# Shaping a nanobody against a sugar transporter's IIA component

A helical histidine stands out on this target, met by the starting nanobody with both hydrogen bonds and a hydrophobic side chain. It belongs to the PTS family lactose-N,N'-diacetylchitobiose-beta-glucoside (Lac) porter component IIA from Carnobacterium. All structures and binding outcomes here are computed, not measured.

Target sequence: MRDERTLNLTEQALKIILHAGDGKLLTTEALKHLENGESMQAEKKLDQAQESLRIARGTQMDVIQMETNGQKVPHLHLFAHAQDILMTATSEWTMATHIAVLVNKEDT

Starting nanobody: QVQLQESGGGLVQAGGSLRLSCVASGRLSSDTIMVWFRQAPGKERKFVAAIYEEVTLYAESVKGRFTISRDNAKNTVHLQMNSLKPEDTAVYYCHSWDLSTNNVYWGKGTQVTVSS

Computed backbone of the complex, before any changes:
Amino acid sequence: MRDERTLNLTEQALKIILHAGDGKLLTTEALKHLENGESMQAEKKLDQAQESLRIARGTQMDVIQMETNGQKVPHLHLFAHAQDILMTATSEWTMATHIAVLVNKEDT
Amino acid sequence: QVQLQESGGGLVQAGGSLRLSCVASGRLSSDTIMVWFRQAPGKERKFVAAIYEEVTLYAESVKGRFTISRDNAKNTVHLQMNSLKPEDTAVYYCHSWDLSTNNVYWGKGTQVTVSS
Repeated sequence: MRDERTLNLTEQALKIILHAGDGKLLTTEALKHLENGESMQAEKKLDQAQESLRIARGTQMDVIQMETNGQKVPHLHLFAHAQDILMTATSEWTMATHIAVLVNKEDT
Repeated sequence: QVQLQESGGGLVQAGGSLRLSCVASGRLSSDTIMVWFRQAPGKERKFVAAIYEEVTLYAESVKGRFTISRDNAKNTVHLQMNSLKPEDTAVYYCHSWDLSTNNVYWGKGTQVTVSS
């Protein structure tokens, strides 16, 4: 039971990390498109990043529900990474959306 | 710095098997996720499989056919691909993500072509 819960939490943490990481990568690609004046491609990348982050956040919520039924949550190093990566990916995406707006308002 | 080199790609008939290898030139910490991605021509890069310690994760399209494994002594990650299908045709990329440093590395990819 405890071994199965720990293994399941590790798998969920890995899912969060991979989807949040994909969000970070797509956000970086969107910023590169903005640097090249490719606003349509940047917007598509930001939409893709948003979907990856939505999946990561949904997975995080699932983990929270699993933990509410336990007394002590085993300290999982990977889960701490998952939370940090999701938060930083979300922040990067948010800033990139503001940068895209500012770039699209520029001149003309 | 870590450099990743994939090998083991090639041409295979449908139903066949291939074993991909990814060798790291440099130390991979125990806090590293190793991932295989693939990209078919004109398509977006897609997740295939990941391994962290003894925990594995697979894309639904490859579950039961592909197995990811890690040989820490040889600094190598493998992808055993069985029951290959034409839709598995892609360039397969090895990816490492060191969670303690946040360093990420990509290999140059290896071509897998599955003929019918």

Residues are numbered sequentially along each chain, without an antibody numbering scheme. The histidine is target H81, which hydrogen-bonds to binder D31 in CDR1 and to the backbone of binder L99 in CDR3. Nearby, target L14, I17 and L18 form a hydrophobic strip that meets the binder's loops and framework. Each round tests a substitution in the binder against the running best, initially the starting nanobody.

## Round 1: L57F

What happens when L57 in CDR2 becomes an aromatic residue?

L57F is predicted to be harmless, with no real gain, so leucine stays. Leucine rests against target L14 and K15, while phenylalanine keeps K15 and trades L14 for E11 and L18. The new packing may simply offset the old.

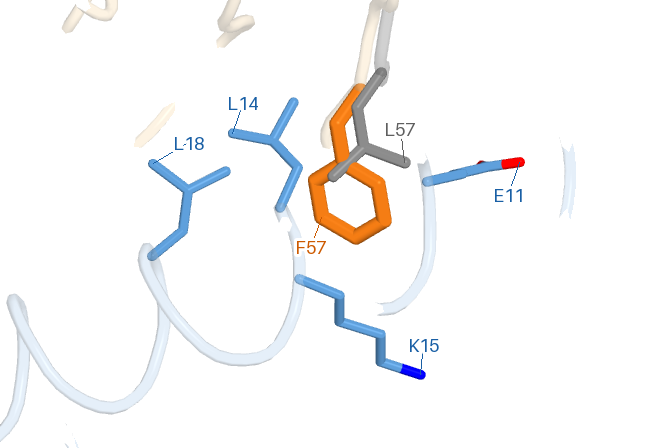
L57F beside target E11, L14, K15 and L18, with the old side chain gray, the new one orange and target residues blue. Each close-up shows one of several predicted models, with close polar atoms joined by dashes; the text counts only contacts that most of the models share.

## Round 2: L99Y

How does tyrosine fare in place of L99 in CDR3?

L99Y is predicted to be harmful and is dropped. Leucine lies against target I17 and H81. Tyrosine exchanges I17 for L78 and loses the backbone hydrogen bond to H81, while binder D31 loses its bonds to target H77 and H81. The bulkier ring seems to unsettle the arrangement around these histidines.

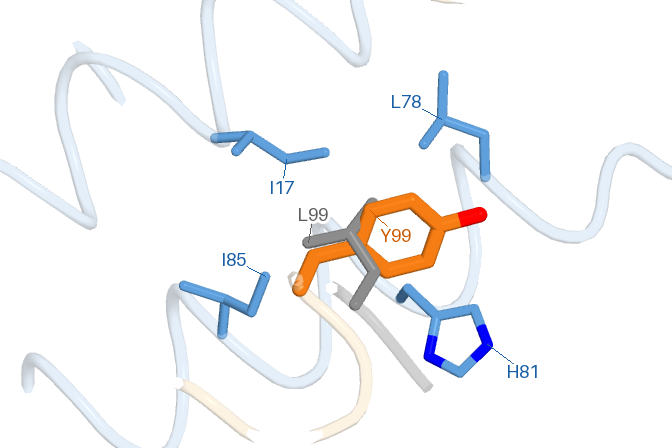
L99Y with target I17, L78, H81 and I85.

## Round 3: S100D

Does a negative charge at the next CDR3 position make a difference?

S100D is predicted to be harmless, leaving the running best unchanged. Serine only grazes target H81, and aspartate makes no lasting contact, so there is probably little to lose here.

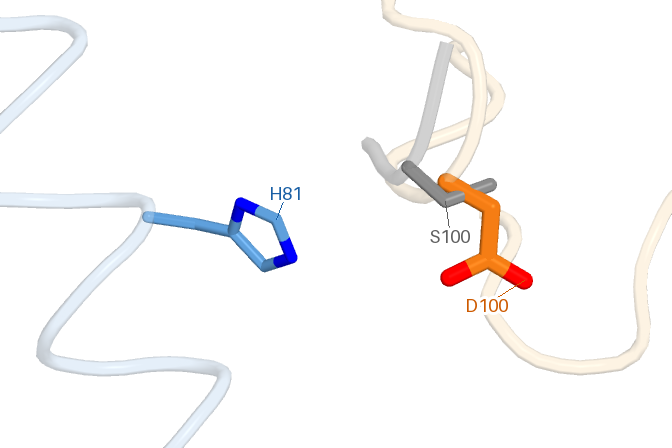
S100D near target H81.

## Round 4: W97V

What follows from shrinking W97 in CDR3 to valine?

The W97V substitution is predicted to be harmful, and tryptophan is retained. Its broad ring covers target I17, G21 and I85, whereas valine just brushes I17 and I85. Glycine has no side chain, so G21 probably leaves a hollow that a large ring can fill. New packing of binder V35 on target L18 and binder W106 on target L25 does not compensate.

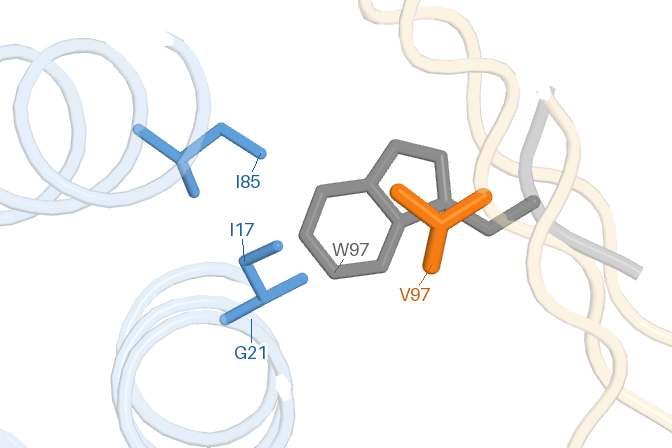
W97V with target I17, G21 and I85.

## Round 5: L57R

How does CDR2 position 57 respond to a positive charge?

L57R is predicted to be harmless but no improvement, and is not kept. Arginine shifts the packing from target L14 and K15 to K15 and L18, bringing its charge close to that of K15. Its long hydrocarbon stem may preserve enough packing to balance the repulsion.

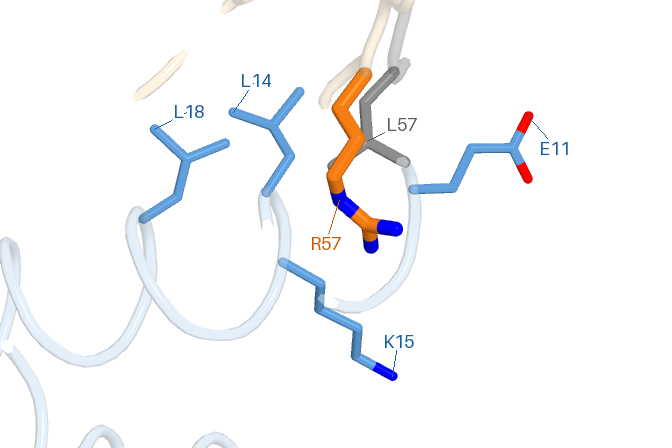
L57R with target E11, L14, K15 and L18.

## Round 6: S100K

What does lysine do at CDR3 position 100?

Like aspartate, S100K is predicted to be harmless, and serine remains. The faint touch on target H81 disappears, and lysine finds no steady partner. Tolerance of either charge suggests that this side chain lies outside the working interface.

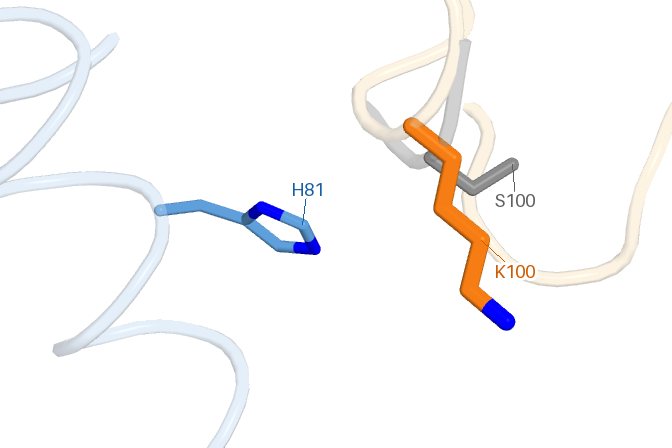
S100K near target H81.

## Round 7: N102D

Does it matter if N102 in CDR3 becomes aspartate?

N102D is predicted to be helpful and becomes the running best. It adds a negative charge with little change in shape. Neither side chain holds a steady contact with the target at this stage, so the contacts do not explain the gain.

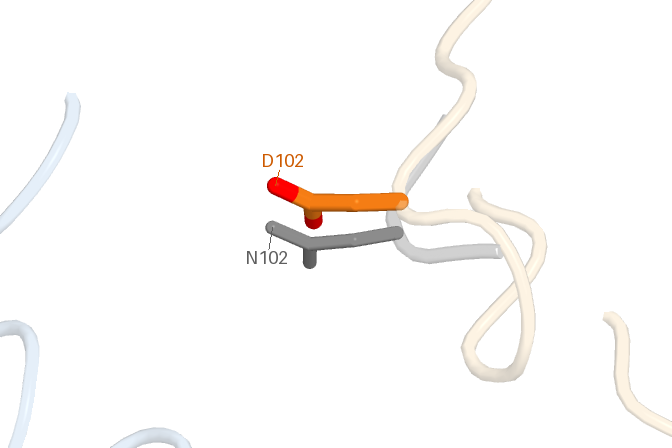
N102D, with no target residue close enough to be drawn.

## Round 8: L99I

With D102 in place, what comes of swapping L99 in CDR3 for its isomer?

L99I is predicted to be harmful, so leucine stays. Isoleucine still touches target H81 and makes a backbone hydrogen bond to it, but leaves I17 for L78. Binder D31 also loses its bond to H81. Since the isomers are the same size, the position of the branch probably matters.

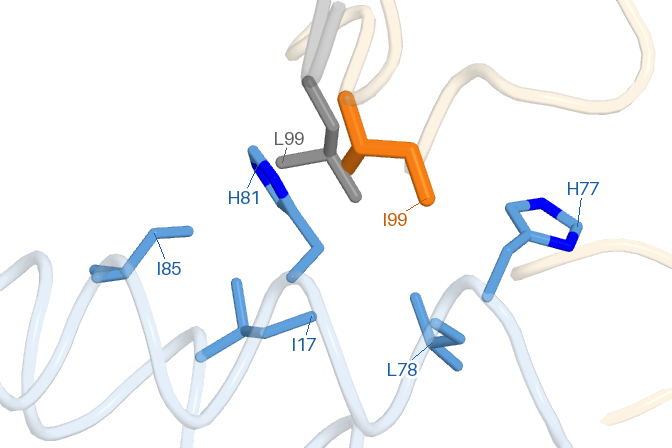
L99I with target I17, H77, L78, H81 and I85.

## Round 9: L99Y

How does tyrosine at position 99 behave now that CDR3 carries D102?

Here L99Y is predicted to be very harmful and is discarded. Packing again moves from target I17 to L78, and binder D31 again loses its hydrogen bonds to target H77 and H81. Binder I33 picks up contact with I17, without rescuing the design. The contacts leave the larger penalty unexplained.

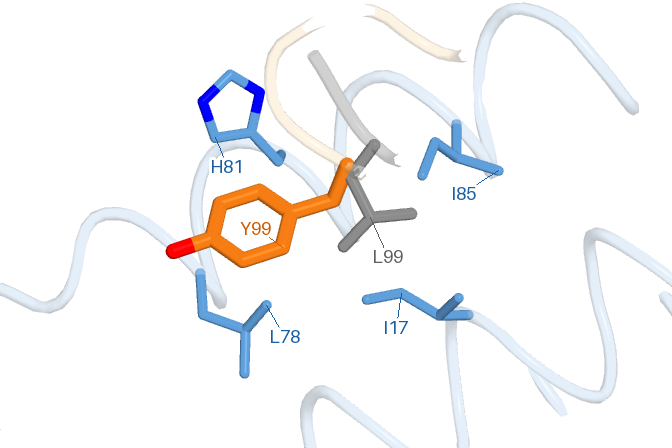
L99Y with target I17, L78, H81 and I85.

## Round 10: E54F

What if the acidic E54 in CDR2 becomes phenylalanine?

E54F is predicted to be harmless, and the running best stands. Glutamate only skims target H75, and the ring settles against nothing on the target. Added hydrophobic surface presumably offers little without a partner to cover.

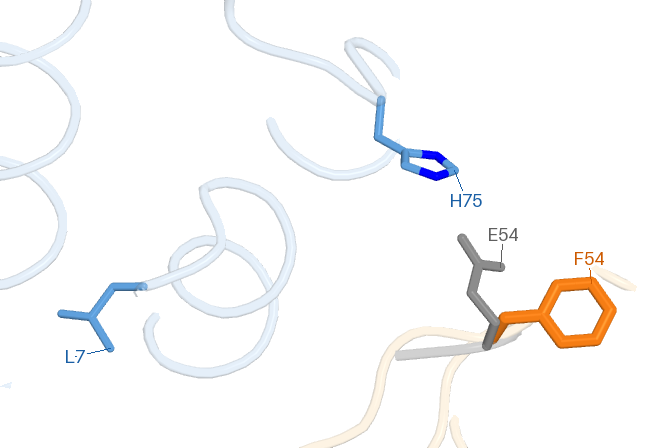
E54F near target L7 and H75.

## Round 11: V104R

What is the effect of replacing V104 in CDR3 with arginine?

V104R is predicted to be helpful and joins N102D in the running best. Valine has no stable contact, but arginine reaches the target, lying against L25 and hydrogen-bonding to the backbone of G21. A long stem with a polar tip seems well suited to a leucine beside an exposed backbone. Elsewhere, binder L99 gains packing against target I85, and binder D102 comes near the like-charged target E92.

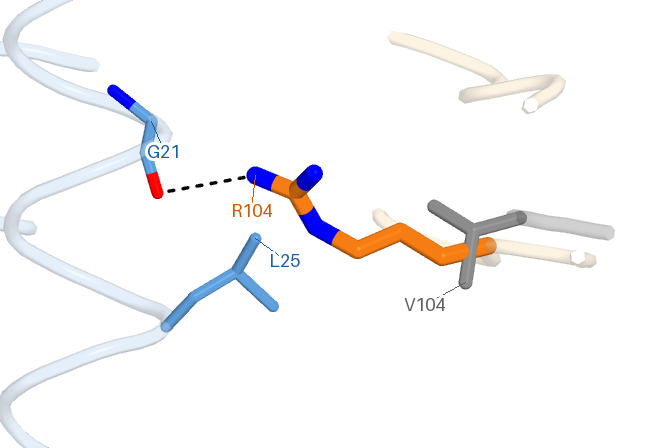
V104R with target G21 and L25.

## Round 12: V55T

Does a hydroxyl group at CDR2 position 55 change anything?

V55T is predicted to be harmless, though without benefit, so valine is kept. Both side chains sit against target T10 and E11. Their shared branched shape may count for more than polarity on this polar patch.

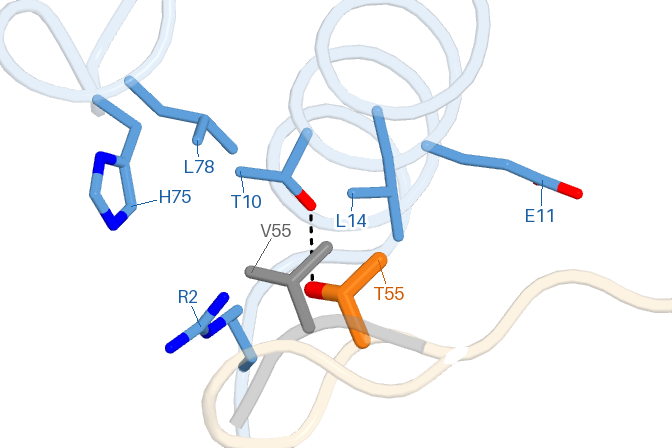
V55T with target T10, E11 and their neighbours, including L14 and L78.

## Round 13: Y52R

How does arginine compare with Y52 in CDR2?

Y52R is predicted to be strongly harmful and is rejected. Both residues touch target L78, so a change of partner does not explain the drop. A flat aromatic ring may cover this hydrophobic spot better than a flexible side chain whose charge is costly to bury.

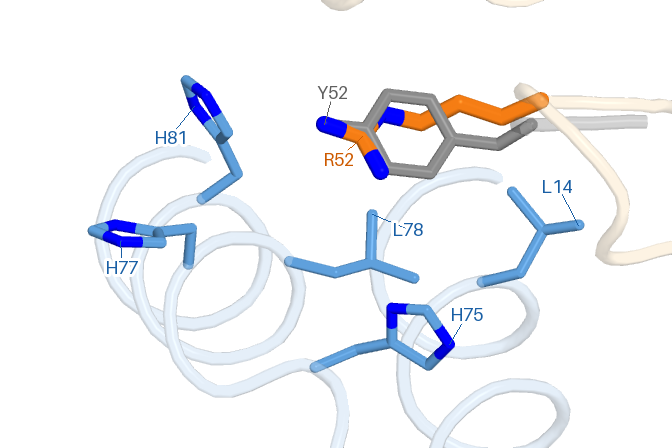
Y52R with target L14, H75, H77, L78 and H81.

## Round 14: A50D

What happens when the small A50 in CDR2 becomes aspartate?

The prediction for A50D is severely harmful, and alanine stays. Alanine sits against target L18, but the variant cannot be placed reliably on the target, so its contacts are unknown. A larger, charged group pressed against the hydrophobic strip is a plausible cause.

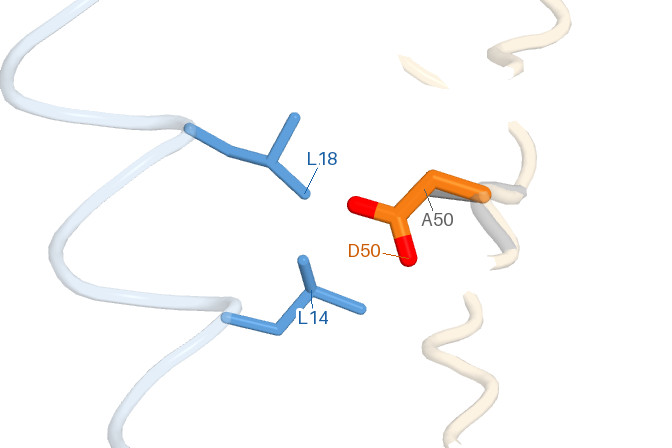
A50D laid onto the earlier design's pose, with target L14 and L18.

## Round 15: E53A

What does trimming E53 in CDR2 to alanine do?

E53A is predicted to be harmless, but it does not displace the running best. Glutamate hydrogen-bonds to H75 in a target loop, while alanine has no persistent contact. The bond appears to contribute little, perhaps because water can replace it.

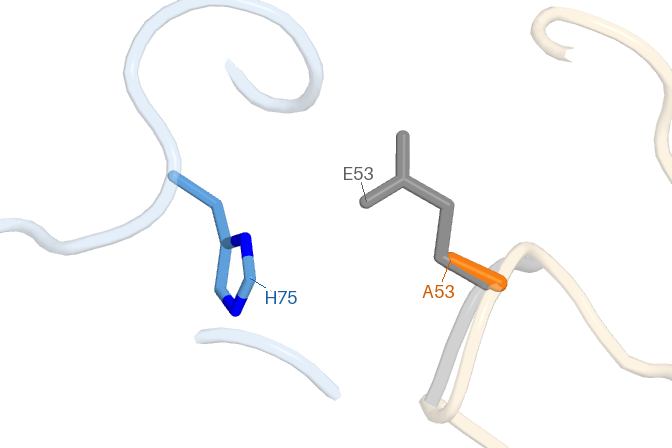
E53A near target H75.

## Round 16: E53D

And if position 53 keeps its charge on a shorter side chain?

E53D is also predicted to be harmless, and glutamate remains. The hydrogen bond to target H75 fades to a glancing touch. Together with the alanine result, this suggests that neither reach nor charge is critical here.

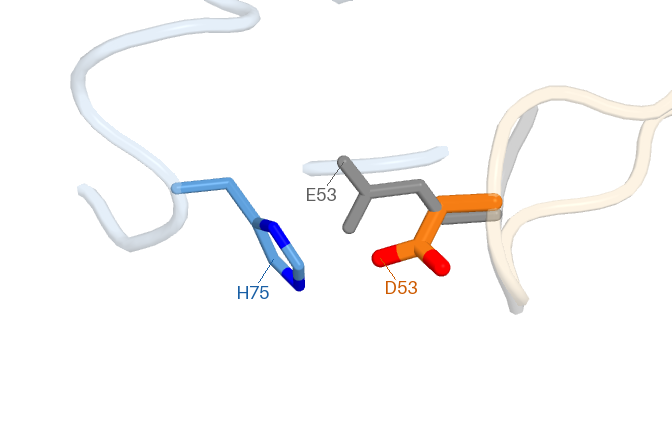
E53D near target H75.

## Round 17: L99M

How does methionine fare at CDR3 position 99?

L99M is predicted to be harmless, with no advantage that would carry it forward. Like leucine, methionine nestles against target I17, H81 and I85. Its flexible chain probably preserves a fit that tyrosine and isoleucine disturb, since both of those give up I17 and disrupt the hydrogen bonding of binder D31.

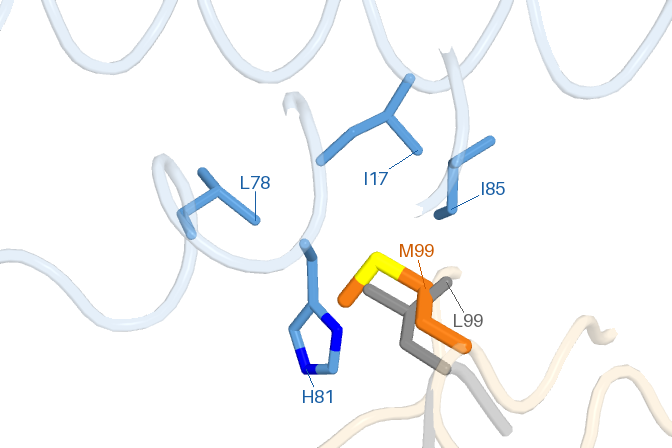
L99M with target I17, L78, H81 and I85.

## The resulting design

The overall best is N102D/V104R. It is predicted to be far better than the starting nanobody, with moderate confidence in the modelled interface. In this complex, binder D102 forms a salt bridge with target K24 while staying near E92. That bridge may contribute, although it is not seen when the aspartate is first introduced.

Final sequence: QVQLQESGGGLVQAGGSLRLSCVASGRLSSDTIMVWFRQAPGKERKFVAAIYEEVTLYAESVKGRFTISRDNAKNTVHLQMNSLKPEDTAVYYCHSWDLSTDNRYWGKGTQVTVSS

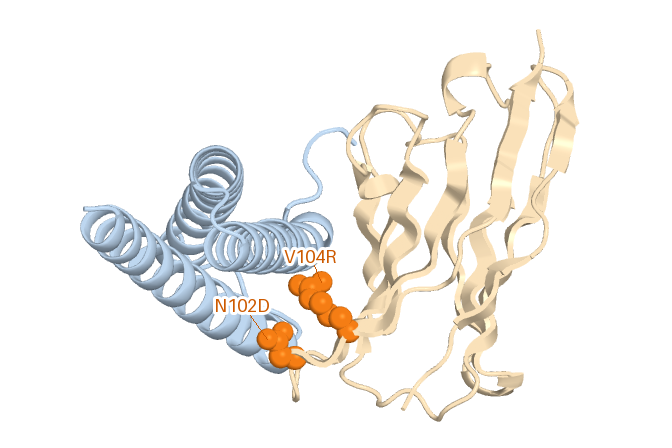
The whole final complex, with the target pale blue, the binder pale orange and the N102D/V104R side chains as orange spheres.

## What does this target want from a binder?

The predictions favor close hydrophobic cover of the target's helices. Binder position 97 calls for a broad ring over target I17, G21 and I85, and position 99 for leucine or methionine against I17, H81 and I85. Tyrosine suits position 52 beside target L78, and alanine suits position 50 beside target L18, which binder I33 and F47 also cover. The hydrogen bonds from binder D31 to target H77 and H81 look worth preserving, although D31 itself is never varied.

The predicted gains lie in CDR3, with aspartate at 102 and an arginine at 104 that reaches target G21 and L25. Binder positions 53, 54, 55, 57 and 100 tolerate the substitutions tried without benefiting. The predictions argue against shrinking W97, against tyrosine or isoleucine at 99, and strongly against placing charged side chains on the target's leucines from positions 50 and 52.